# Reshaping a minibinder against a DinB-like protein

The target is a DinB-like domain-containing protein from Chloroflexota: MTMFAMPMGPDGGVDDELLALAKLEATSNAIRLRIAGMTPDQLYRGSLDELTIAELIADAVDREKAYLDGFRRVRSETNPRLNEPRPGLAFMDRGFAEDLALFFDLRRETLDLLRSFNDDDWERKVTLPNGSIVSVEELALRLQRYDAHMLKAISAQKQKFKQTTGINQLRDAGVAGKLGENIGQ

The starting design is a 64-residue, three-helix minibinder: MEFSEEQIEAIESFIEAFVSLFGKTGNAKTALVDILDDFGFDEDDKDLYDVLISSFDSYLKSQE

Predicted complex (target, then binder):
């Protein structure tokens, strides 16, 4: 249950912050929904121009660390500079399940912190790695946009697996009848 | 369609968290659709999209 101030009327900016928090909170469950039942082979499968699902999650961990650090500092520093998210060699040191659990834990911390922010906190500024100065609200919206992009990339990989599986099942139809494992044939 | 235990838990958690934030607002359904569109469920995961929408509708009916 969110414990921040009661929503403003239909014209308030608090509704926008509430929607941003809801989107950030939904990411963890959306990831769980999309990756459910995937094998390690599917999680690590790559193509020439696309990150693997495991790489997408490792990148999300690095991004969350950087953003959470920025959110933590905004109350005590003027325009704190956001650290550049680092590419996830963490995948080489941690497995996918460890990265996923870490992302969920970090996102929970981010949400708890953002829920504690008052209206003035949301207006405080952060300096992006490129030097641009943005509000906490804009930073949260940027994080939500990264989440949406990540989720779409995971979905694209999932669709490839569905198409491949369907083709293989059709090709093996004669053998499948002999093996007796076709539920719903 | 059938969902694993893990998927059912994630669907329930999604709906519960969403309702906790928006449960009495007149725009709750619109906000849900906006979030699902942002995440690409309508294009890439239509089965899950349909279940999330119907689960939300069922929750609303249970509150009447």
């Amino acid at each position: 249950m969110t414990m921040f101030a009661m929503p403003m009327g239909p014209d308030g900016g608090v509704d926008d912050e509430l929607l941003a928090l809801a989107k950030l909170e939904a990411t963890s469950n959306a990831i769980r929904l999309r990756i459910a039942g995937m094998t390690p082979d599917q999680l690590y499968r790559g193509s020439l121009d696309e990150l693997t699902i495991a790489e997408l999650i490792a990148d999300a961990v690095d991004r969350e660390k950087a953003y959470l650090d920025g959110f933590r500092r905004v109350r005590s520093e003027t325009n704190p500079r956001l650290n550049e998210p680092r590419p996830g060699l963490a995948f080489m040191d941690r497995g996918f399940a460890e990265d996923l659990a870490l992302f969920f834990d970090l996102r929970r911390e981010t949400l708890d912190l953002l829920r504690s922010f008052n209206d003035d906190d949301w207006e405080r500024k952060v300096t992006l790695p490129n030097g641009s100065i943005v509000s906490v609200e804009e930073l949260a919206l940027r994080l939500q946009r990264y989440d949406a992009h990540m989720l779409k990339a995971i979905s694209a990989q999932k669709q490839k697996f569905k198409q491949t599986t369907g083709i293989n099942q059709l090709r093996d139809a004669g053998v499948a009848g002999k093996l007796g494992e076709n539920i719903g044939q | 369609m059938e969902f694993s235990e893990e998927q059912i838990e994630a669907i329930e958690s999604f709906i519960e968290a969403f309702v906790s934030l928006f449960g009495k607002t007149g725009n709750a359904k619109t906000a849900l659709v906006d979030i699902l569109d942002d995440f690409g469920f309508d294009e890439d995961d239509k089965d899950l999209y349909d279940v999330l929408i119907s689960s939300f509708d069922s929750y609303l009916k249970s509150q009447e």

The site is mostly helical. From Leu18 to Ala36, the target presents leucines and small alanines among the charges of Lys23, Glu25, Arg32 and Arg34. A second stretch adds Ala148, Leu151, Lys152 and Ser155. Every structure and outcome here is a computed prediction, not a laboratory measurement.

## Mutant 1: S13E

Q: Ser13, in the binder's first helix, only grazes target Asn29. What affinity change is expected from S13E?

A: None to speak of. Glu13 forms a salt bridge with target Arg32, which already pairs with binder Glu9, so another partner may add little here. The starting design remains the running best.

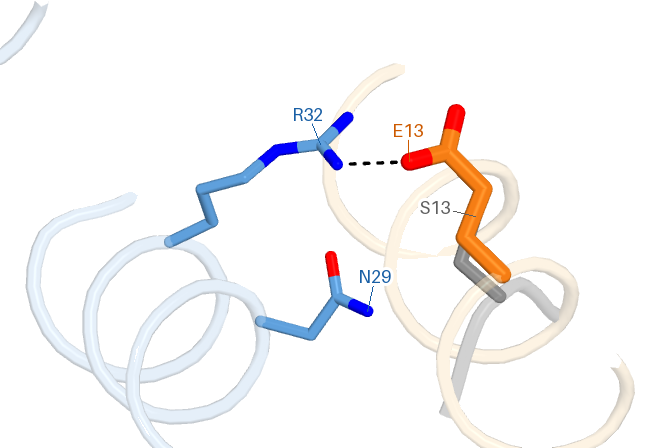
S13E beside target Asn29 and Arg32, with the old side chain gray, the new one orange and target residues blue. Here and below, any dashes link polar atoms that lie close in one sampled model; the text goes by what most predictions agree on, which may be fewer bonds.

## Mutant 2: A17N and L21T

Q: In the binder's first helix, Ala17 rests against target Glu25, and Leu21 against target Leu18 and Ala22. Do A17N and L21T strengthen, weaken or preserve predicted binding?

A: They strengthen it, by this estimate, and both are carried forward. Asn17 stays against Glu25, while Thr21 keeps only Leu18. Polar side chains may suit the neighborhood of a glutamate, though neither replacement can be credited alone.

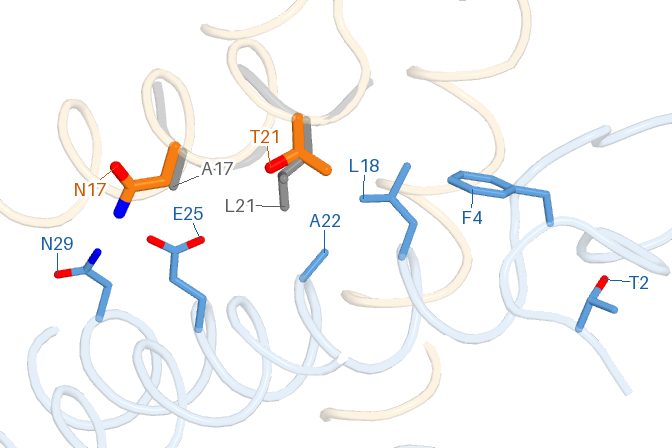
A17N and L21T near target Leu18, Ala22 and Glu25.

## Mutant 3: E6D and I35K

Q: Binder Glu6, in the first helix, brushes target Arg32. Ile35, in the second, nestles against target Leu19, Ala22 and Lys23. Which word fits predicted binding with E6D and I35K: stronger or weaker?

A: Much weaker, with no reliable placement on the target. The likelier cause is Lys35, which would put a positive charge on a nonpolar patch beside target Lys23, although E6D may contribute.

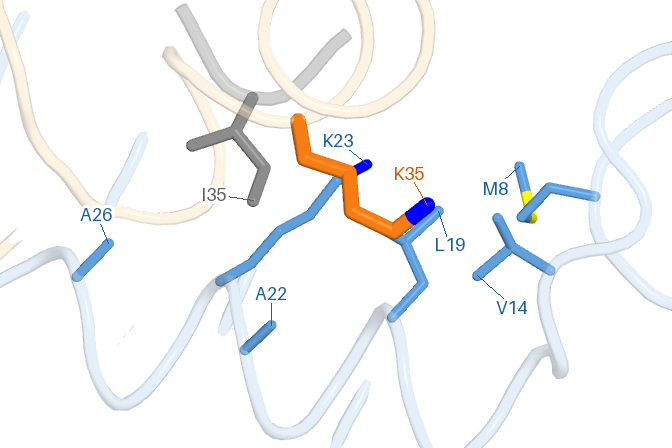
I35K overlaid on the earlier design's pose, near target Leu19, Ala22 and Lys23.

## Mutant 4: A10N

Q: Ala10, in the binder's first helix, lies against target Arg32 and Leu33. Does A10N retain, exceed or fall short of the running best's modelled binding?

A: It falls far short. Asn10 touches the same residues, but binder Thr21 loses target Leu18. A larger, polar side chain may fit poorly here and nudge the whole helix.

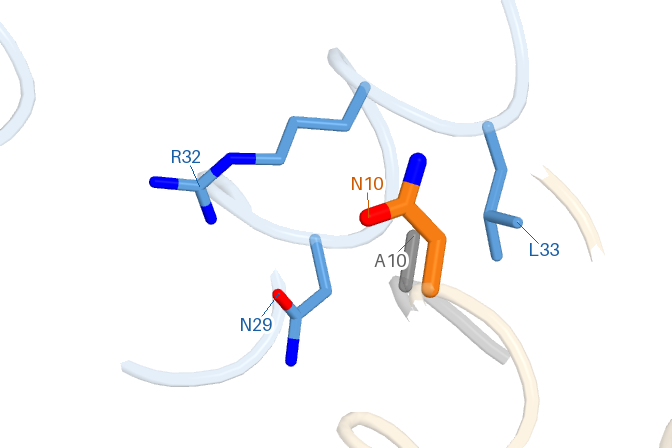
A10N with target Asn29, Arg32 and Leu33.

## Mutant 5: L52S

Q: Leu52, in the binder's third helix, leans on target Leu33. Is predicted binding lost, gained or preserved with L52S?

A: It declines steeply, and no dependable complex emerges. Small, polar serine probably leaves Leu33 less covered and may also loosen the binder's own core.

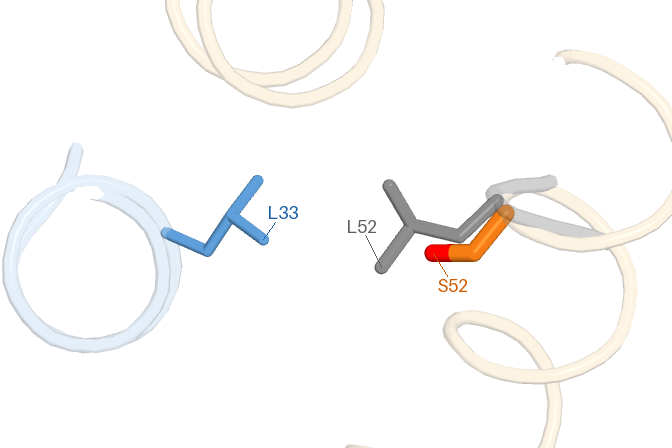
L52S with target Leu33.

## Mutant 6: E6R, E9I and D34G

Q: In the binder's first helix, Glu6 skims target Arg32 and Glu9 forms a salt bridge with it. Asp34, in the second, pairs with target Lys23. How does computed binding shift, if at all, with E6R, E9I and D34G?

A: Sharply downward. None of the new residues holds a target contact. Binder Ala10 loses Arg32, although binder Phe14 gains target Ala30 and Leu33. Lost charge pairing, repulsion between arginines and a helix-loosening glycine are all plausible causes.

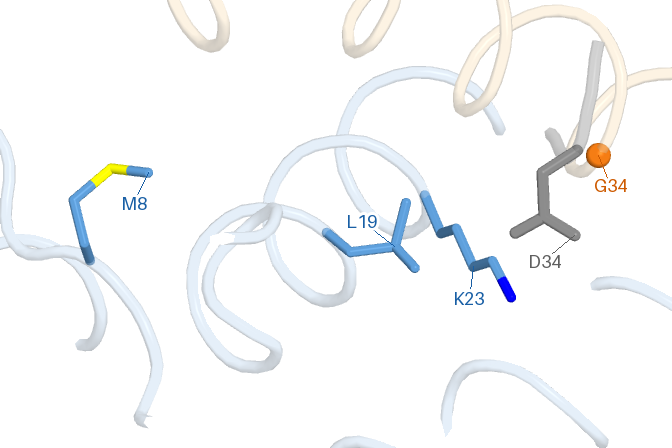
D34G with target Met8, Leu19 and Lys23.

## Mutant 7: N27L and A31D

Q: Binder Asn27, in a loop, sits against target Gly12 and hydrogen-bonds to its backbone. Ala31, in the binder's second helix, lightly touches target Val14 and Leu19. What affinity change is expected from N27L and A31D?

A: A decrease. Neither new residue engages the target steadily, and binder Asp34 loses its bridge to target Lys23. Leucine's side chain cannot hydrogen-bond, and aspartate is likely unwelcome beside nonpolar residues, so either could be responsible.

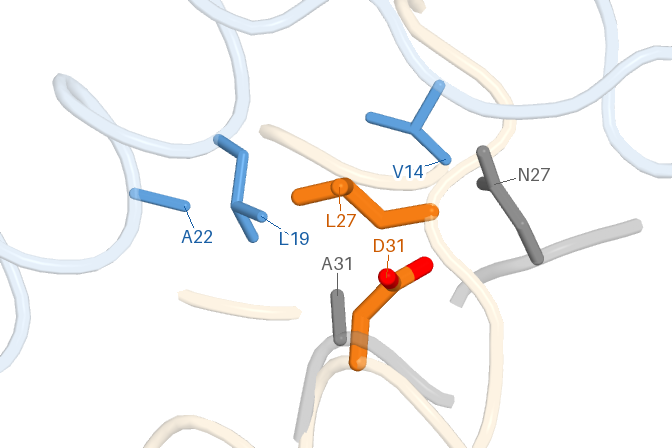
N27L and A31D near target Val14, Leu19 and Ala22, with the old binder overlaid on the new pose.

## Mutant 8: T21S, T30V and I35A

Q: Binder Thr21 contacts target Leu18. In the binder's second helix, Thr30 has no lasting target partner, while Ile35 covers target Leu19, Ala22 and Lys23. Do T21S, T30V and I35A strengthen, weaken or preserve predicted binding?

A: They weaken it greatly, by this estimate, leaving the binder's position uncertain. Together with mutant 3, this suggests that position 35 needs nonpolar bulk, though neither mutant isolates it.

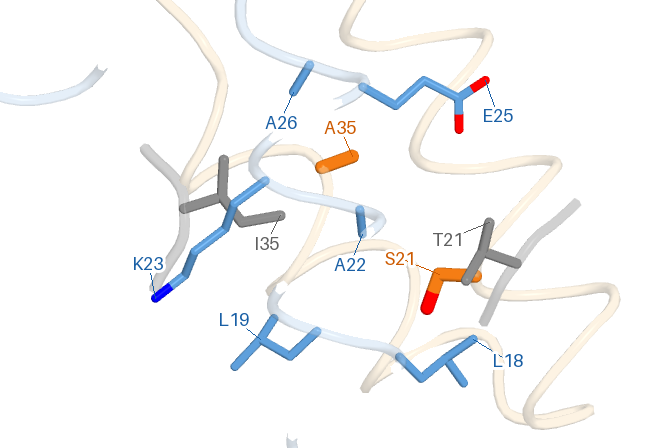
I35A and T21S overlaid on the earlier design's pose, near target Leu18, Leu19, Ala22 and Lys23.

## Mutant 9: S13E

Q: In the running best, which carries A17N and L21T, Ser13 hydrogen-bonds to target Asn29. Is predicted binding stronger or weaker with S13E?

A: Stronger, and the replacement is kept. Glu13 bridges to target Arg32 just as in mutant 1, so that contact alone does not explain the different outcome. Perhaps binder Asn17 and Thr21 seat the helix so that the bridge is worth more.

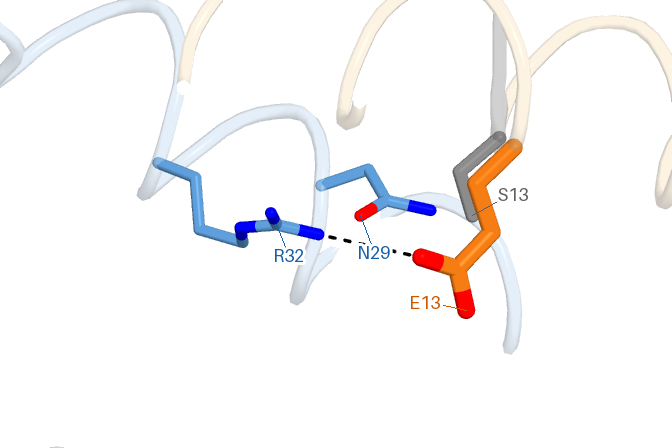
S13E with target Asn29 and Arg32.

## Mutant 10: F22M

Q: Phe22, in the binder's first helix, presses on target Leu18, Leu19 and Ala22. Does F22M retain, exceed or fall short of the running best's modelled binding?

A: It exceeds it and becomes the running best. Met22 keeps Leu18 and Ala22 and trades Leu19 for target Val14. Binder Asn27 also reaches Val14, and binder Asp44 hydrogen-bonds to target Ser155, while binder Asp34 loses target Lys23. Flexible methionine may follow this nonpolar surface better than a rigid ring.

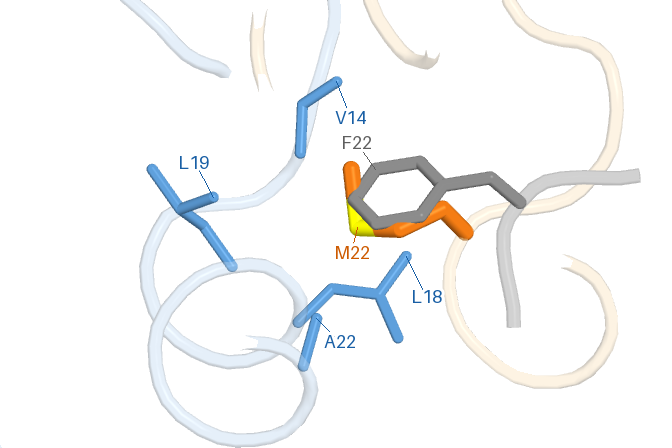
F22M with target Val14, Leu18, Leu19 and Ala22.

## Mutant 11: Q7D, D37T and F41Y

Q: On the binder, first-helix Gln7 meets target Leu33 and Ala36, second-helix Asp37 grazes target Lys152, and loop residue Phe41 rests on target Ala30. Is predicted binding lost, gained or preserved with Q7D, D37T and F41Y?

A: It declines greatly. Asp7 nearly lets go of Leu33 and Ala36, Thr37 still only grazes Lys152, and binder Glu9 loses its bridge to target Arg32. Tyr41 touches target Ala30 and Arg34 and hydrogen-bonds to Ala30's backbone. Added polarity around this nonpolar patch may cost more than that bond returns.

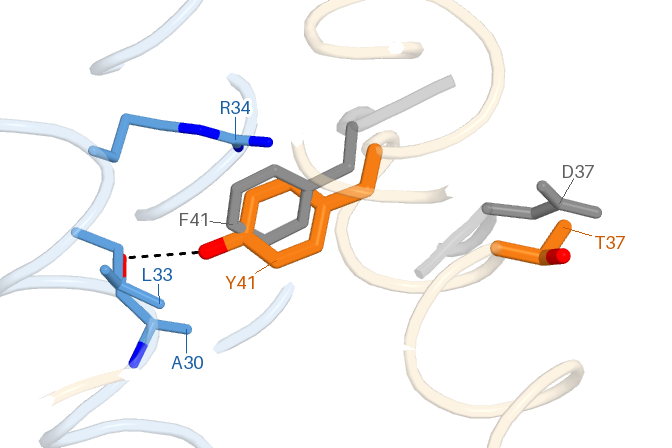
F41Y and D37T with target Ala30, Leu33 and Arg34.

## Mutant 12: G40D

Q: Gly40, in a binder loop, just reaches target Arg34 and Lys152. How does computed binding shift, if at all, with G40D?

A: Far downward, and no trustworthy bound arrangement appears despite the nearby positive charges. The loop may need a backbone shape that favors glycine, or may lack room for a side chain.

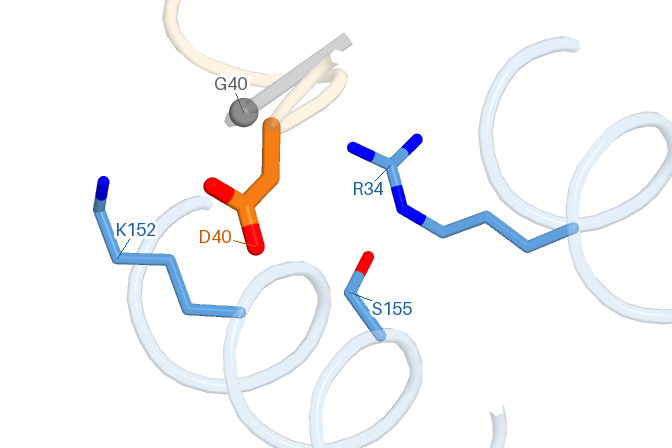
G40D with target Arg34, Lys152 and Ser155.

## Mutant 13: K29R, L48V and Q63L

Q: Leu48, in the binder's third helix, touches target Leu33. Binder Lys29 and Gln63, in the second and third helices, have no consistent target partners. What affinity change is expected from K29R, L48V and Q63L?

A: An increase, and all three are carried forward. Val48 still touches Leu33, Arg29 and Leu63 find no steady partner, and binder Asn27 loses target Val14. These contacts do not explain the gain.

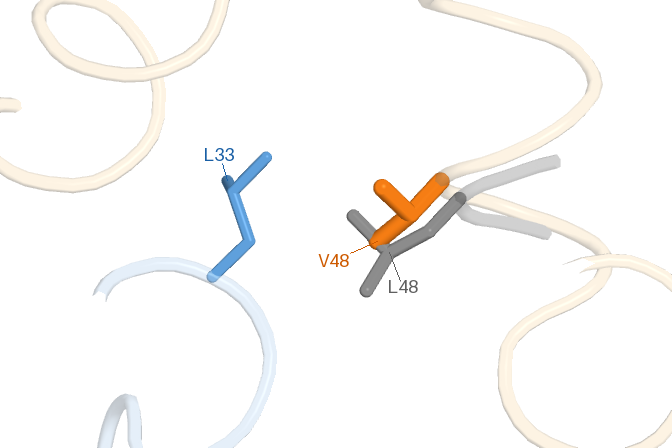
L48V with target Leu33.

## Mutant 14: F41E

Q: The binder's loop residue Phe41 now lies across target Ala30 and Leu33. Does F41E strengthen, weaken or preserve predicted binding?

A: It weakens it severely, by this estimate, and the binder cannot be placed with confidence. Glutamate probably sacrifices the ring's packing while pushing a charge onto a nonpolar surface.

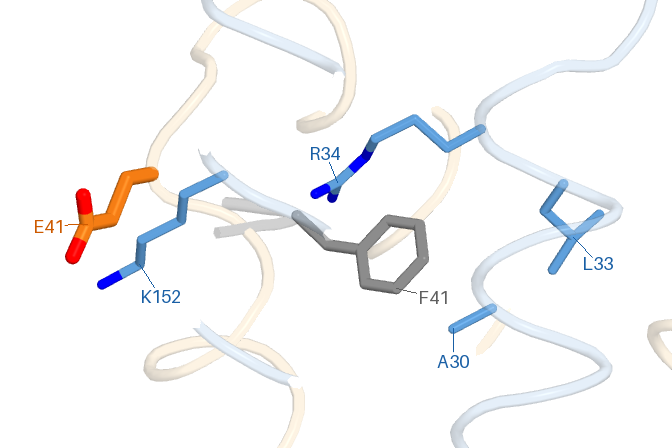
F41E overlaid on the earlier design's pose, near target Ala30, Leu33 and Arg34.

## Mutant 15: F14I

Q: Phe14, in the binder's first helix, sits on target Ala26 and Asn29. Is predicted binding stronger or weaker with F14I?

A: Much weaker. Ile14 keeps Asn29 but loses Ala26. Binder Glu13 and Asn17 gain hydrogen bonds to target Asn29 and Glu25, respectively, while binder Thr21 loses its bond to Glu25. Isoleucine, though nonpolar, apparently lacks the ring's reach.

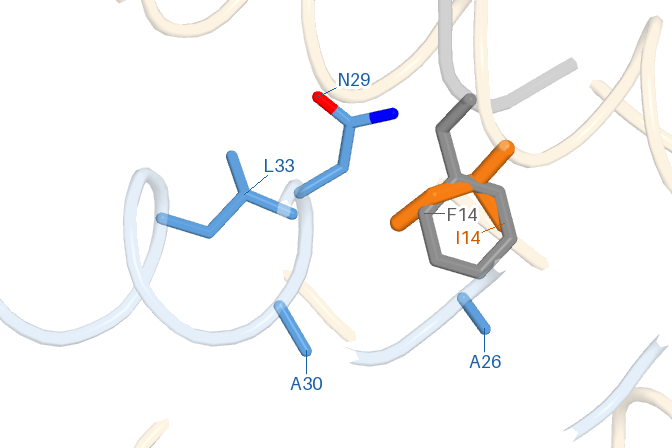
F14I with target Ala26, Asn29, Ala30 and Leu33.

## The final design and what the target wants

The overall best is mutant 13, which carries S13E, A17N, L21T, F22M, K29R, L48V and Q63L. Its interface is confidently modelled, and it is predicted to bind far better than the start.

Its sequence is: MEFSEEQIEAIEEFIENFVSTMGKTGNARTALVDILDDFGFDEDDKDVYDVLISSFDSYLKSLE

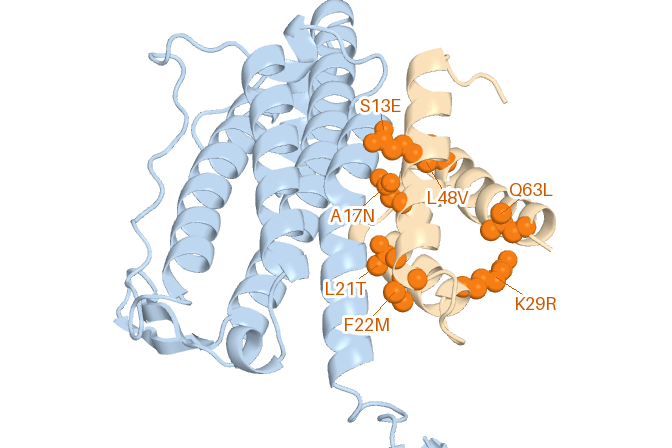
The final complex, with the target pale blue, the binder pale orange and side chains that differ from the start as orange spheres.

The predictions favor nonpolar cover along the target's leucines and alanines. On the binder, that means a ring at 14 over target Ala26, phenylalanine at 41 over target Ala30, methionine at 22 by target Leu18 and probably a bulky aliphatic residue at 35. Around target Leu33, they favor the binder's small Ala10 and nonpolar Leu52, with valine acceptable at 48. Binder Ile11 and Phe39 also carry the interface but are untested.

At the edges, the favored design pairs binder Glu13, Asp38 and Asp45 with target Arg32, Lys23 and Arg34, respectively, and sets polar Asn17 and Thr21 beside target Glu25. The predictions argue against adding charge or polarity to the nonpolar patches, shortening Phe14 or trading the loop's Gly40 for aspartate.